Shaping a nanobody against formamidopyrimidine-DNA glycosylase

A loop arginine stands out at this site on formamidopyrimidine-DNA glycosylase, a DNA repair enzyme: the starting nanobody reaches it with both its CDR2 and CDR3 loops. Every structure and outcome here is computed, and none is measured.

Target: MPELPEVETTRRGIAPHLEGAAVSGIVVRQPRLRWPVPENLSPLLNGQRLNSVGRRGKYLLLNFAPGSLLLHLGMSGSLRVLPNGTPPQRHDHFDLEFDNNSLLRLRDPRRFGAVLWQPTGECHELLARLGLEPLREGSMATICIRSANHAASPSSS

Starting nanobody: DVQLVESGGGLVQPGGSLRLSCAASGFTLRNYIVGWFRQAPGKEREFIGAINFLLGITYYEVSEKGRFTISRDNSKNTLYLQMNSLRPEDTAVYYCAALDLESDDDVFDYWGQGTLVTVSS

Computed backbone of the complex, before any changes:
């Protein structure tokens, strides 16, 4: 089960390989995890450069200019950076492909993880519920501190 | 007080069927993933499957697909497990458990006491 230290290790493992690269494609093989995967991710992310990989609680935040892609691994999930074109295996539910010949692949046998979208300037309700976090996670943590006082209601289901 | 109570266990012949229920009191399951686990003697507790009470999404462990069906009734605050084509290796104590949909630690906060299922001639 991914715990906070494991999530931070995942963040550190992903960031050097993907930060600065632009999204070249998105593949959703299972649209229903803990929450439905947002249907509009391709037009939002194609061509966008990954500016940073953050963390808030057990959420990984992939930060792009238009917003952040939130990833939660749940009980059984894992993220791997693989070469583009690597054949998927059972339970490989979501790929984010980059123009540097790498993809980020979510494997989640139990489907308790999440793929969510948070537009720039907004704080997803699930992050707002976490309350105050250390500000080392960048400007997104600052936005969520303010939003936690006025909880936003995302249309995630 | 908050509790989950399983029922419907018992002795059944191989090839038979049982329907287990898990009723919640003191809280609503609407905002939870509620699942079934089982523990056979001398074995680790294993996940069977779950349902997202809000959205109706089901999650099954692959090995149990096809024989077991999970469903819920929001109005009765109750989770069900329909078990068909039962085998002696299905003998176990069956537990229900609830996970807050918005939890970030993925800990099932509430557990029932379990109901025994025995599959034997």
């Amino acid at each position: 089960m991914p715990e906070l230290p494991e999530v931070e290790t995942t963040r550190r493992g992903i960031a050097p390989h993907l930060e600065g690269a632009a999204v070249s494609g998105i593949v959703v093989r299972q649209p229903r995890l803990r929450w439905p995967v947002p249907e509009n991710l391709s037009p939002l992310l194609n061509g966008q450069r990954l500016n940073s990989v953050g963390r808030r609680g057990k959420y990984l935040l992939l930060n792009f200019a238009p917003g952040s892609l939130l990833l939660h691994l749940g009980m059984s999930g894992s993220l791997r950076v693989l070469p583009n074109g690597t054949p998927p295996q059972r339970h490989d539910h979501f790929d984010l492909e980059f123009d540097n010949n790498s993809l980020l692949r979510l494997r989640d046998p139990r489907r308790f993880g999440a793929v969510l979208w948070q537009p720039t300037g907004e704080c997803h309700e699930l992050l707002a519920r976490l309350g105050l976090e250390p500000l080392r996670e960048g400007s997104m943590a600052t936005i969520c501190i303010r939003s936690a006082n006025h909880a936003a209601s995302p249309s995630s289901s | 007080d908050v509790q989950l109570v399983e029922s419907g266990g018992g002795l059944v012949q191989p090839g038979g069927s049982l329907r287990l229920s898990c009723a919640a009191s003191g809280f609503t399951l609407r905002n939870y993933i509620v699942g079934w686990f089982r523990q056979a003697p001398g074995k680790e507790r294993e996940f069977i499957g779950a349902i997202n009470f809000l959205l109706g999404i089901t999650y099954y462990e692959v090995s149990e697909k096809g024989r077991f069906t999970i469903s819920r009734d929001n109005s009765k605050n109750t989770l069900y497990l329909q078990m068909n084509s039962l085998r002696p290796e299905d003998t176990a104590v069956y537990y229900c458990a609830a996970l807050d949909l918005e939890s970030d630690d993925d800990v099932f906060d509430y557990w029932g006491q379990g109901t025994l299922v025995t599959v034997s001639s």

Numbering is sequential along each chain, not by an antibody scheme. The arginine is target R34, and target W35, M75 and F112 offer nonpolar surfaces at the same site. Each step makes one change to the running best, initially the starting nanobody.

Q: Binder N52, in CDR2, hydrogen-bonds to the backbone of target R34. Is N52R likely to strengthen binding?

A: No, predicted binding is far weaker, with no reliable pose. Arginine may be too long for that backbone contact, and it brings positive charge near R34.

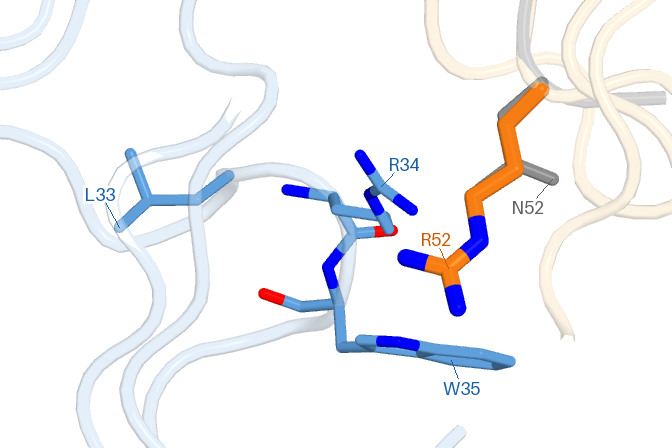
N52R laid onto the earlier pose near target L33, R34 and W35, with the old side chain gray, the new one orange and target residues blue. In every panel, a dashed line is a polar contact in that particular model; the description keeps to bonds found in a majority of the models.

Q: Binder F108, in CDR3, rests against target M75 and F112. Can I order F108L without worrying about losing binding?

A: No, binding is expected to drop sharply. The placement becomes uncertain, perhaps because leucine cannot reproduce the ring's broad, flat contact.

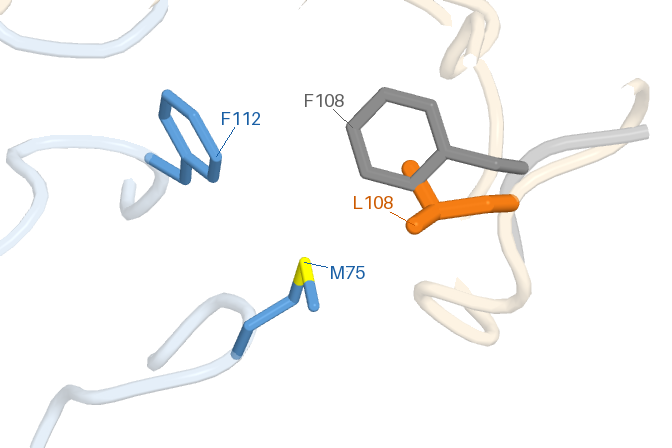
F108L with target M75 and F112.

Q: Binder D106, in CDR3, forms a salt bridge with target R34 and touches G74 and M75. Is binding stronger or weaker with D106N?

A: Much weaker in the prediction, and no convincing complex forms. Asparagine stays polar but loses the charge, so it may surrender the bridge for nothing in return.

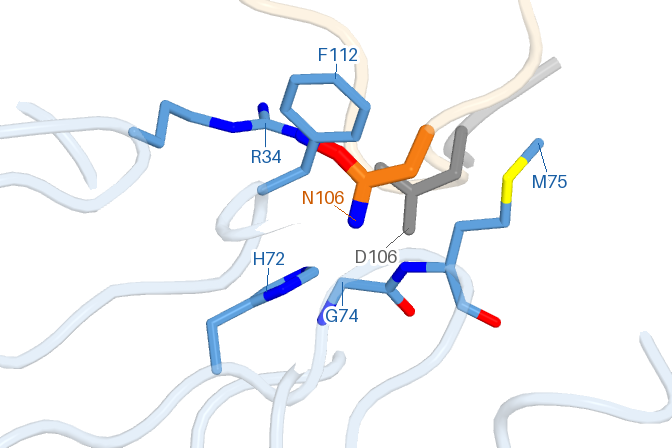
D106N with target R34, H72, G74, M75 and F112.

Q: F108Y adds a hydroxyl to the binder ring lying on target M75 and F112. Keep, cut or indifferent?

A: Cut; modelled binding worsens greatly. The pose is unsettled, but this nonpolar patch may have neither room nor a partner for a hydroxyl.

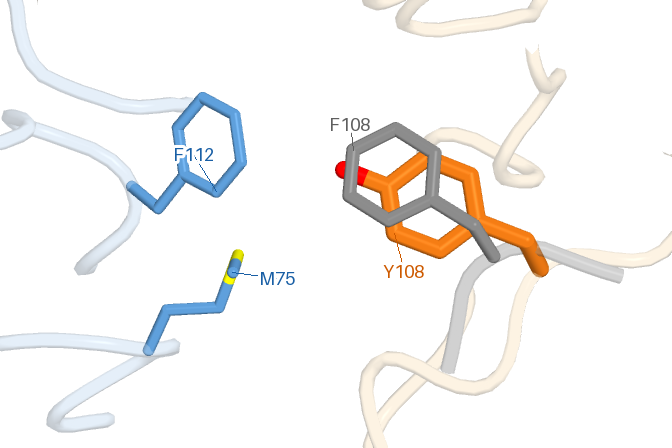
F108Y with target M75 and F112.

Q: Binder S103, in CDR3, hydrogen-bonds through its backbone to target R34. Does S103Q hurt or help?

A: It hurts predicted binding badly and leaves the pose in doubt. Glutamine has the same backbone, so that contact alone does not explain the loss.

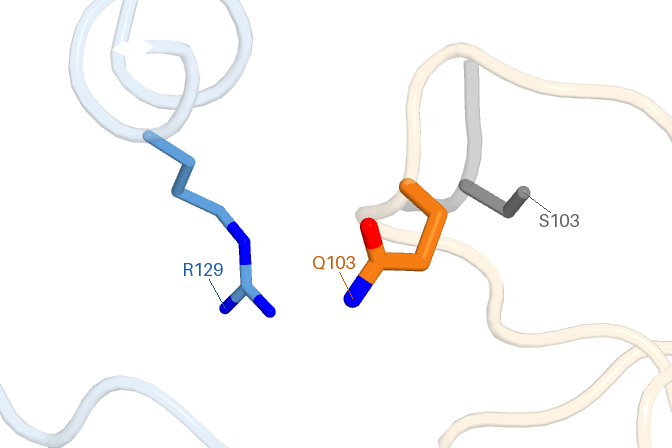
S103Q with target R129.

Q: D106K reverses the charge of the binder residue paired with target R34. Is it likely to strengthen binding?

A: No, computed binding is far weaker, without a dependable pose. Lysine is plausibly repelled by the arginine.

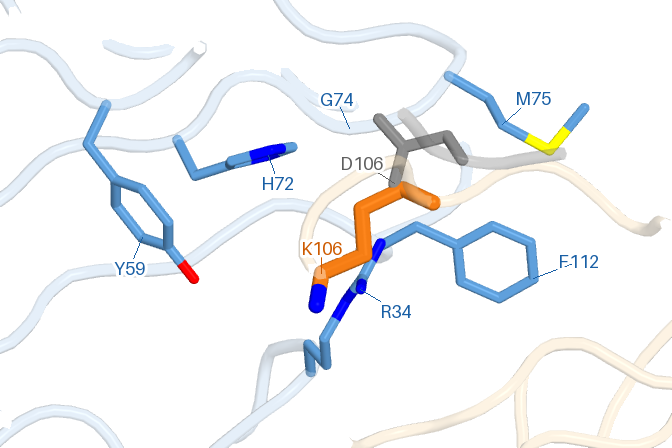
D106K laid onto the earlier pose, with target R34, Y59, H72, G74, M75 and F112.

Q: D106Y puts a ring where the binder's aspartate meets target R34, G74 and M75. Is it safe to order?

A: No, expect a steep fall in binding. No clear placement emerges; tyrosine may be too bulky for this space.

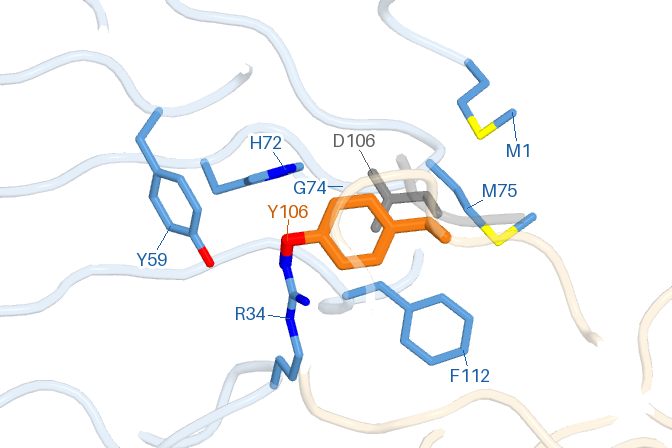
D106Y with target M1, R34, Y59, H72, G74, M75 and F112.

Q: Binder L101, in CDR3, leans on target W35 while its backbone hydrogen-bonds to R34. Stronger or weaker with L101D?

A: Far weaker, as modelled, with the pose unresolved. A short, charged side chain is probably poor cover for tryptophan's ring.

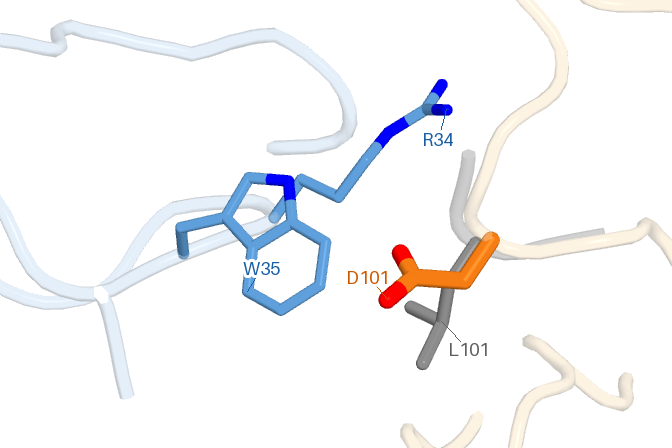
L101D laid onto the earlier pose, with target R34 and W35.

Q: S103Y enlarges the binder serine whose backbone bonds to target R34. What is the call: keep, cut or indifferent?

A: Cut; predicted binding is much worse. The arrangement is unreliable, though the similar result with glutamine suggests that this part of the loop dislikes bulk.

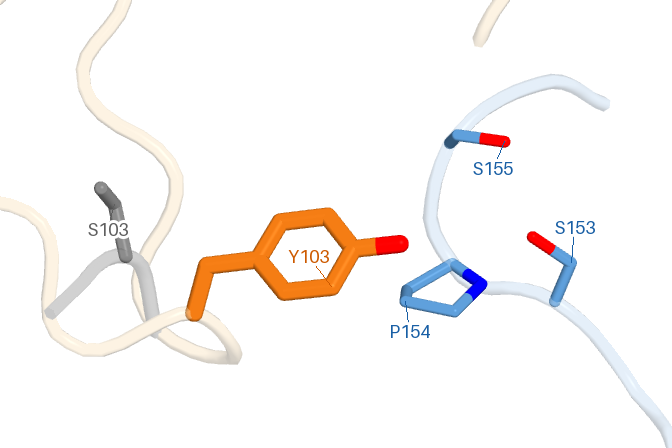
S103Y with target S153, P154 and S155.

Q: Binder D104, in CDR3, touches target L130 and hydrogen-bonds through its backbone to H72. Does D104K hurt or help?

A: It hurts computed binding severely, and no firm pose remains. A long, positive side chain may sit badly near target K58.

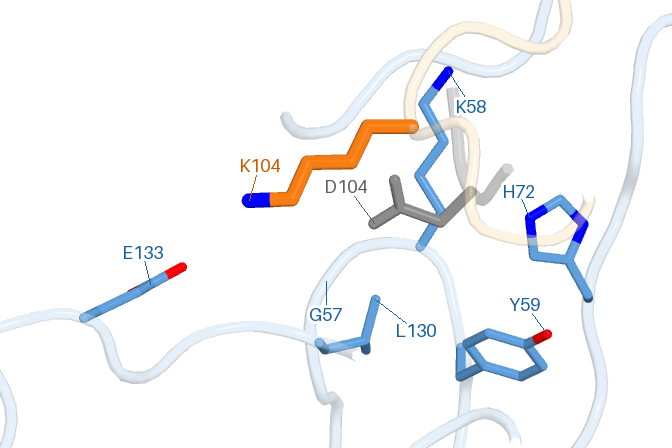
D104K with target G57, K58, Y59, H72, L130 and E133.

Q: Binder I33, in CDR1, sits against target F112. Is I33V likely to strengthen binding?

A: No, it is predicted to weaken it greatly. The placement is doubtful; valine, one carbon smaller, may fall short of the ring.

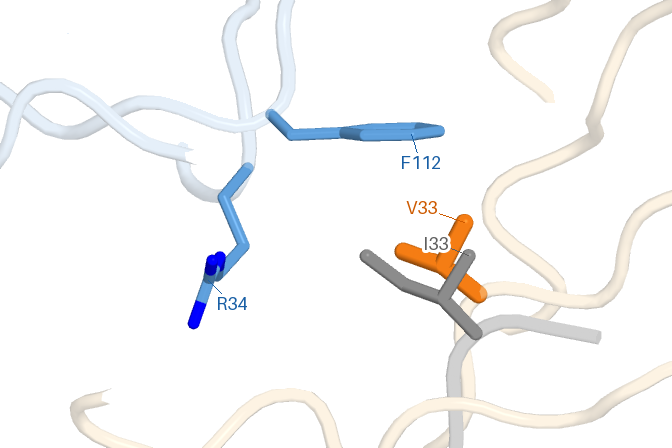
I33V with target R34 and F112.

Q: S103D adds negative charge where the binder's backbone bonds to target R34. Can I order it without losing binding?

A: No, modelled binding drops, though less than with glutamine or tyrosine. The pose is again uncertain; a shorter or acidic side chain may be less disruptive at this arginine-rich site.

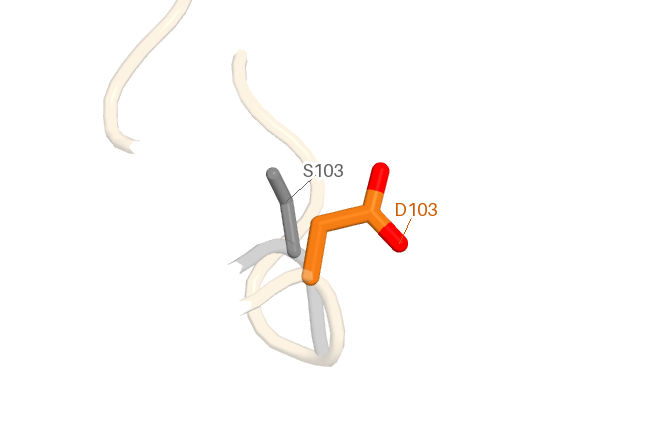
S103D, with no target residue close enough to draw.

Q: Binder A50, in CDR2, contacts target F112. Which word fits binding with A50I, stronger or weaker?

A: Weaker, by a wide predicted margin. There is no trustworthy pose, but branched isoleucine may crowd a spot that suits a methyl group.

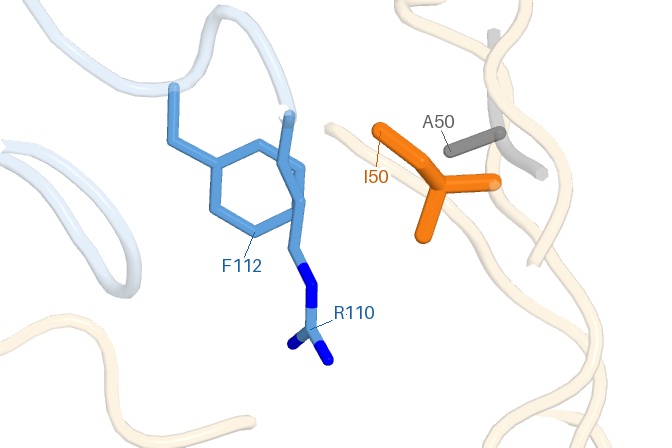
A50I with target R110 and F112.

Q: L101S shrinks the binder leucine that covers target W35 and bonds through its backbone to R34. Keep, cut or indifferent?

A: Cut; computed binding worsens, though less than with aspartate. The complex is poorly defined. Both changes probably sacrifice nonpolar contact, but serine adds no charge.

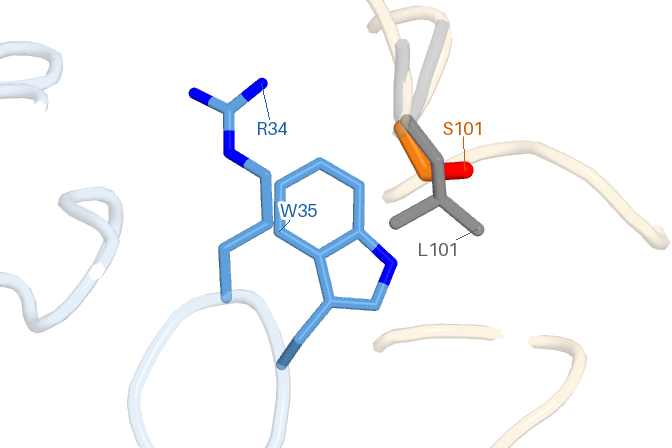
L101S with target R34 and W35.

Q: Binder L54, in CDR2, only grazes target W35. Does L54F hurt or help?

A: Neither; predicted binding is about equal, so the starting design remains the running best. The new ring settles on W35, and binder L55, Y59 and L101 gain packing against target R32, R110 and R34, respectively. However, binder F47 leaves target F112, and binder T58 and Y59 lose their hydrogen bonds to target R111 and L33. The gains and losses may cancel.

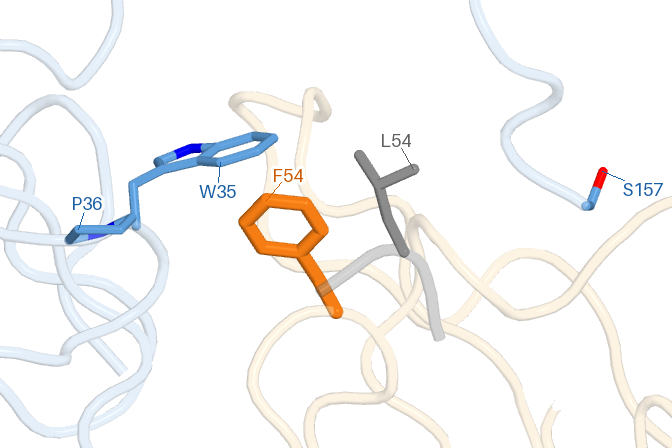
L54F with target W35, P36 and S157.

Q: Binder D105, in CDR3, makes only slight contact with target K58. Is D105I likely to strengthen binding?

A: Yes, predicted binding improves greatly, and this becomes the running best. Isoleucine also just brushes K58, so the contacts do not explain the gain. Its branched side chain might favor a useful loop shape.

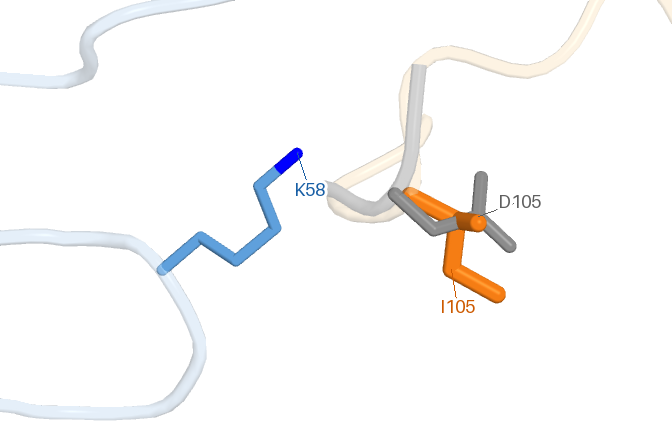
D105I with target K58.

Q: With I105 in place, binder D106 forms salt bridges with target R34 and K58 and touches G74 and M75. Can I order D106L without worrying about binding?

A: Yes, binding is expected to improve greatly, and the change joins D105I in the running best. Leucine nestles against target R34, H72 and G74. Binder I33 gains contact with R34, while binder S103 loses its backbone bond to it. Well-fitted nonpolar packing may outweigh the salt bridges, which carry the cost of stripping water from charged groups. Asparagine, lysine and tyrosine are tested only beside D105, so leucine's advantage could depend on I105.

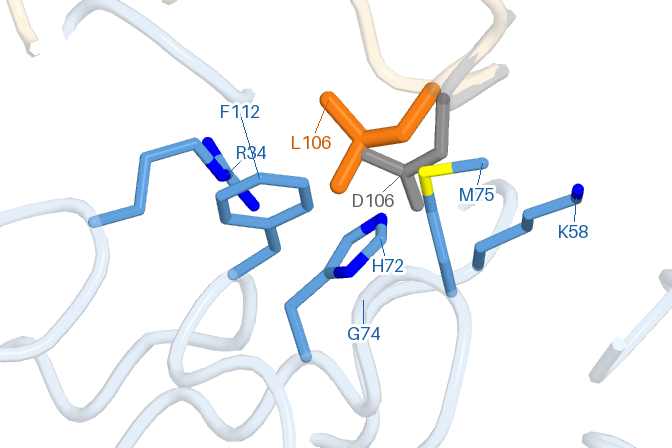
D106L with target R34, K58, H72, G74, M75 and F112.

Q: Binder I57, in CDR2, lies along target R32. Is binding stronger or weaker with I57E?

A: Weaker in the prediction, so the running best stands. Glutamate still touches target R32 and forms salt bridges with R32 and R111, while binder L55 gains contact with target R32 and W35. Binder Y59 picks up target P109, but loses its hydrogen bond to the L33 backbone and its packing against R111 and F112. Disturbing that tyrosine may cost more than the bridges repay.

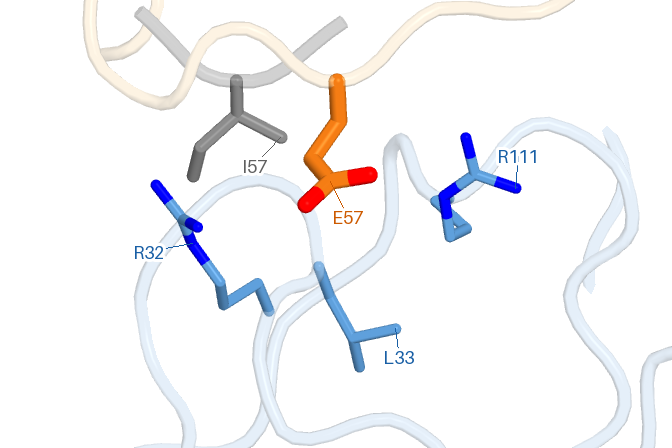
I57E with target R32, L33 and R111.

The best design overall carries D105I and D106L. It is predicted to bind far better than the start, with a confidently modelled interface.

Final nanobody: DVQLVESGGGLVQPGGSLRLSCAASGFTLRNYIVGWFRQAPGKEREFIGAINFLLGITYYEVSEKGRFTISRDNSKNTLYLQMNSLRPEDTAVYYCAALDLESDILVFDYWGQGTLVTVSS

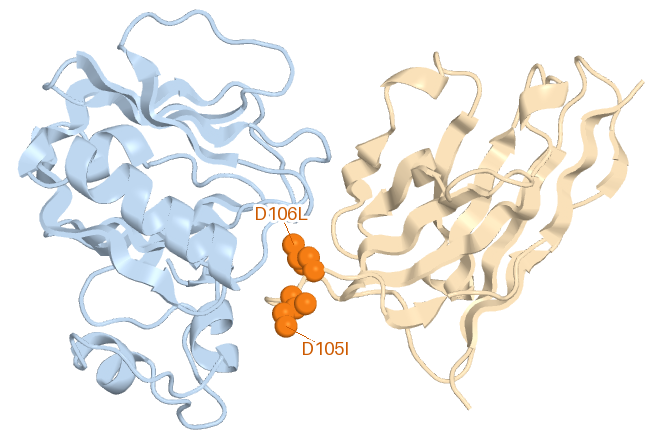
The whole final complex, with the target pale blue, the binder pale orange and the side chains that differ from the start as orange spheres.

The predictions favor a binder that fits closely around target R34, W35, M75 and F112. Binder I33 and F108 cover F112, and even modest substitutions there are costly. Nearby position 50 does better as alanine than as isoleucine. Position 101 favors nonpolar leucine against W35, while position 54 accepts leucine or phenylalanine.

Polar contacts appear to position the loops. Binder N52 bonds to the backbone of target R34, binder Y59 to that of L33, and binder D104 to H72 and the K58 backbone. The predictions favor keeping these, along with a small serine at 103 and isoleucine at 57, and placing branched nonpolar side chains in CDR3: isoleucine at 105 with leucine at 106.

They disfavor long, positive side chains at binder positions 52, 104 and 106, bulk at 103, and tyrosine at 106 or 108. Although the site is rich in arginine, adding acids at 57, 101 or 103 also lowers predicted binding, so close fit looks a better guide here than opposite charge alone.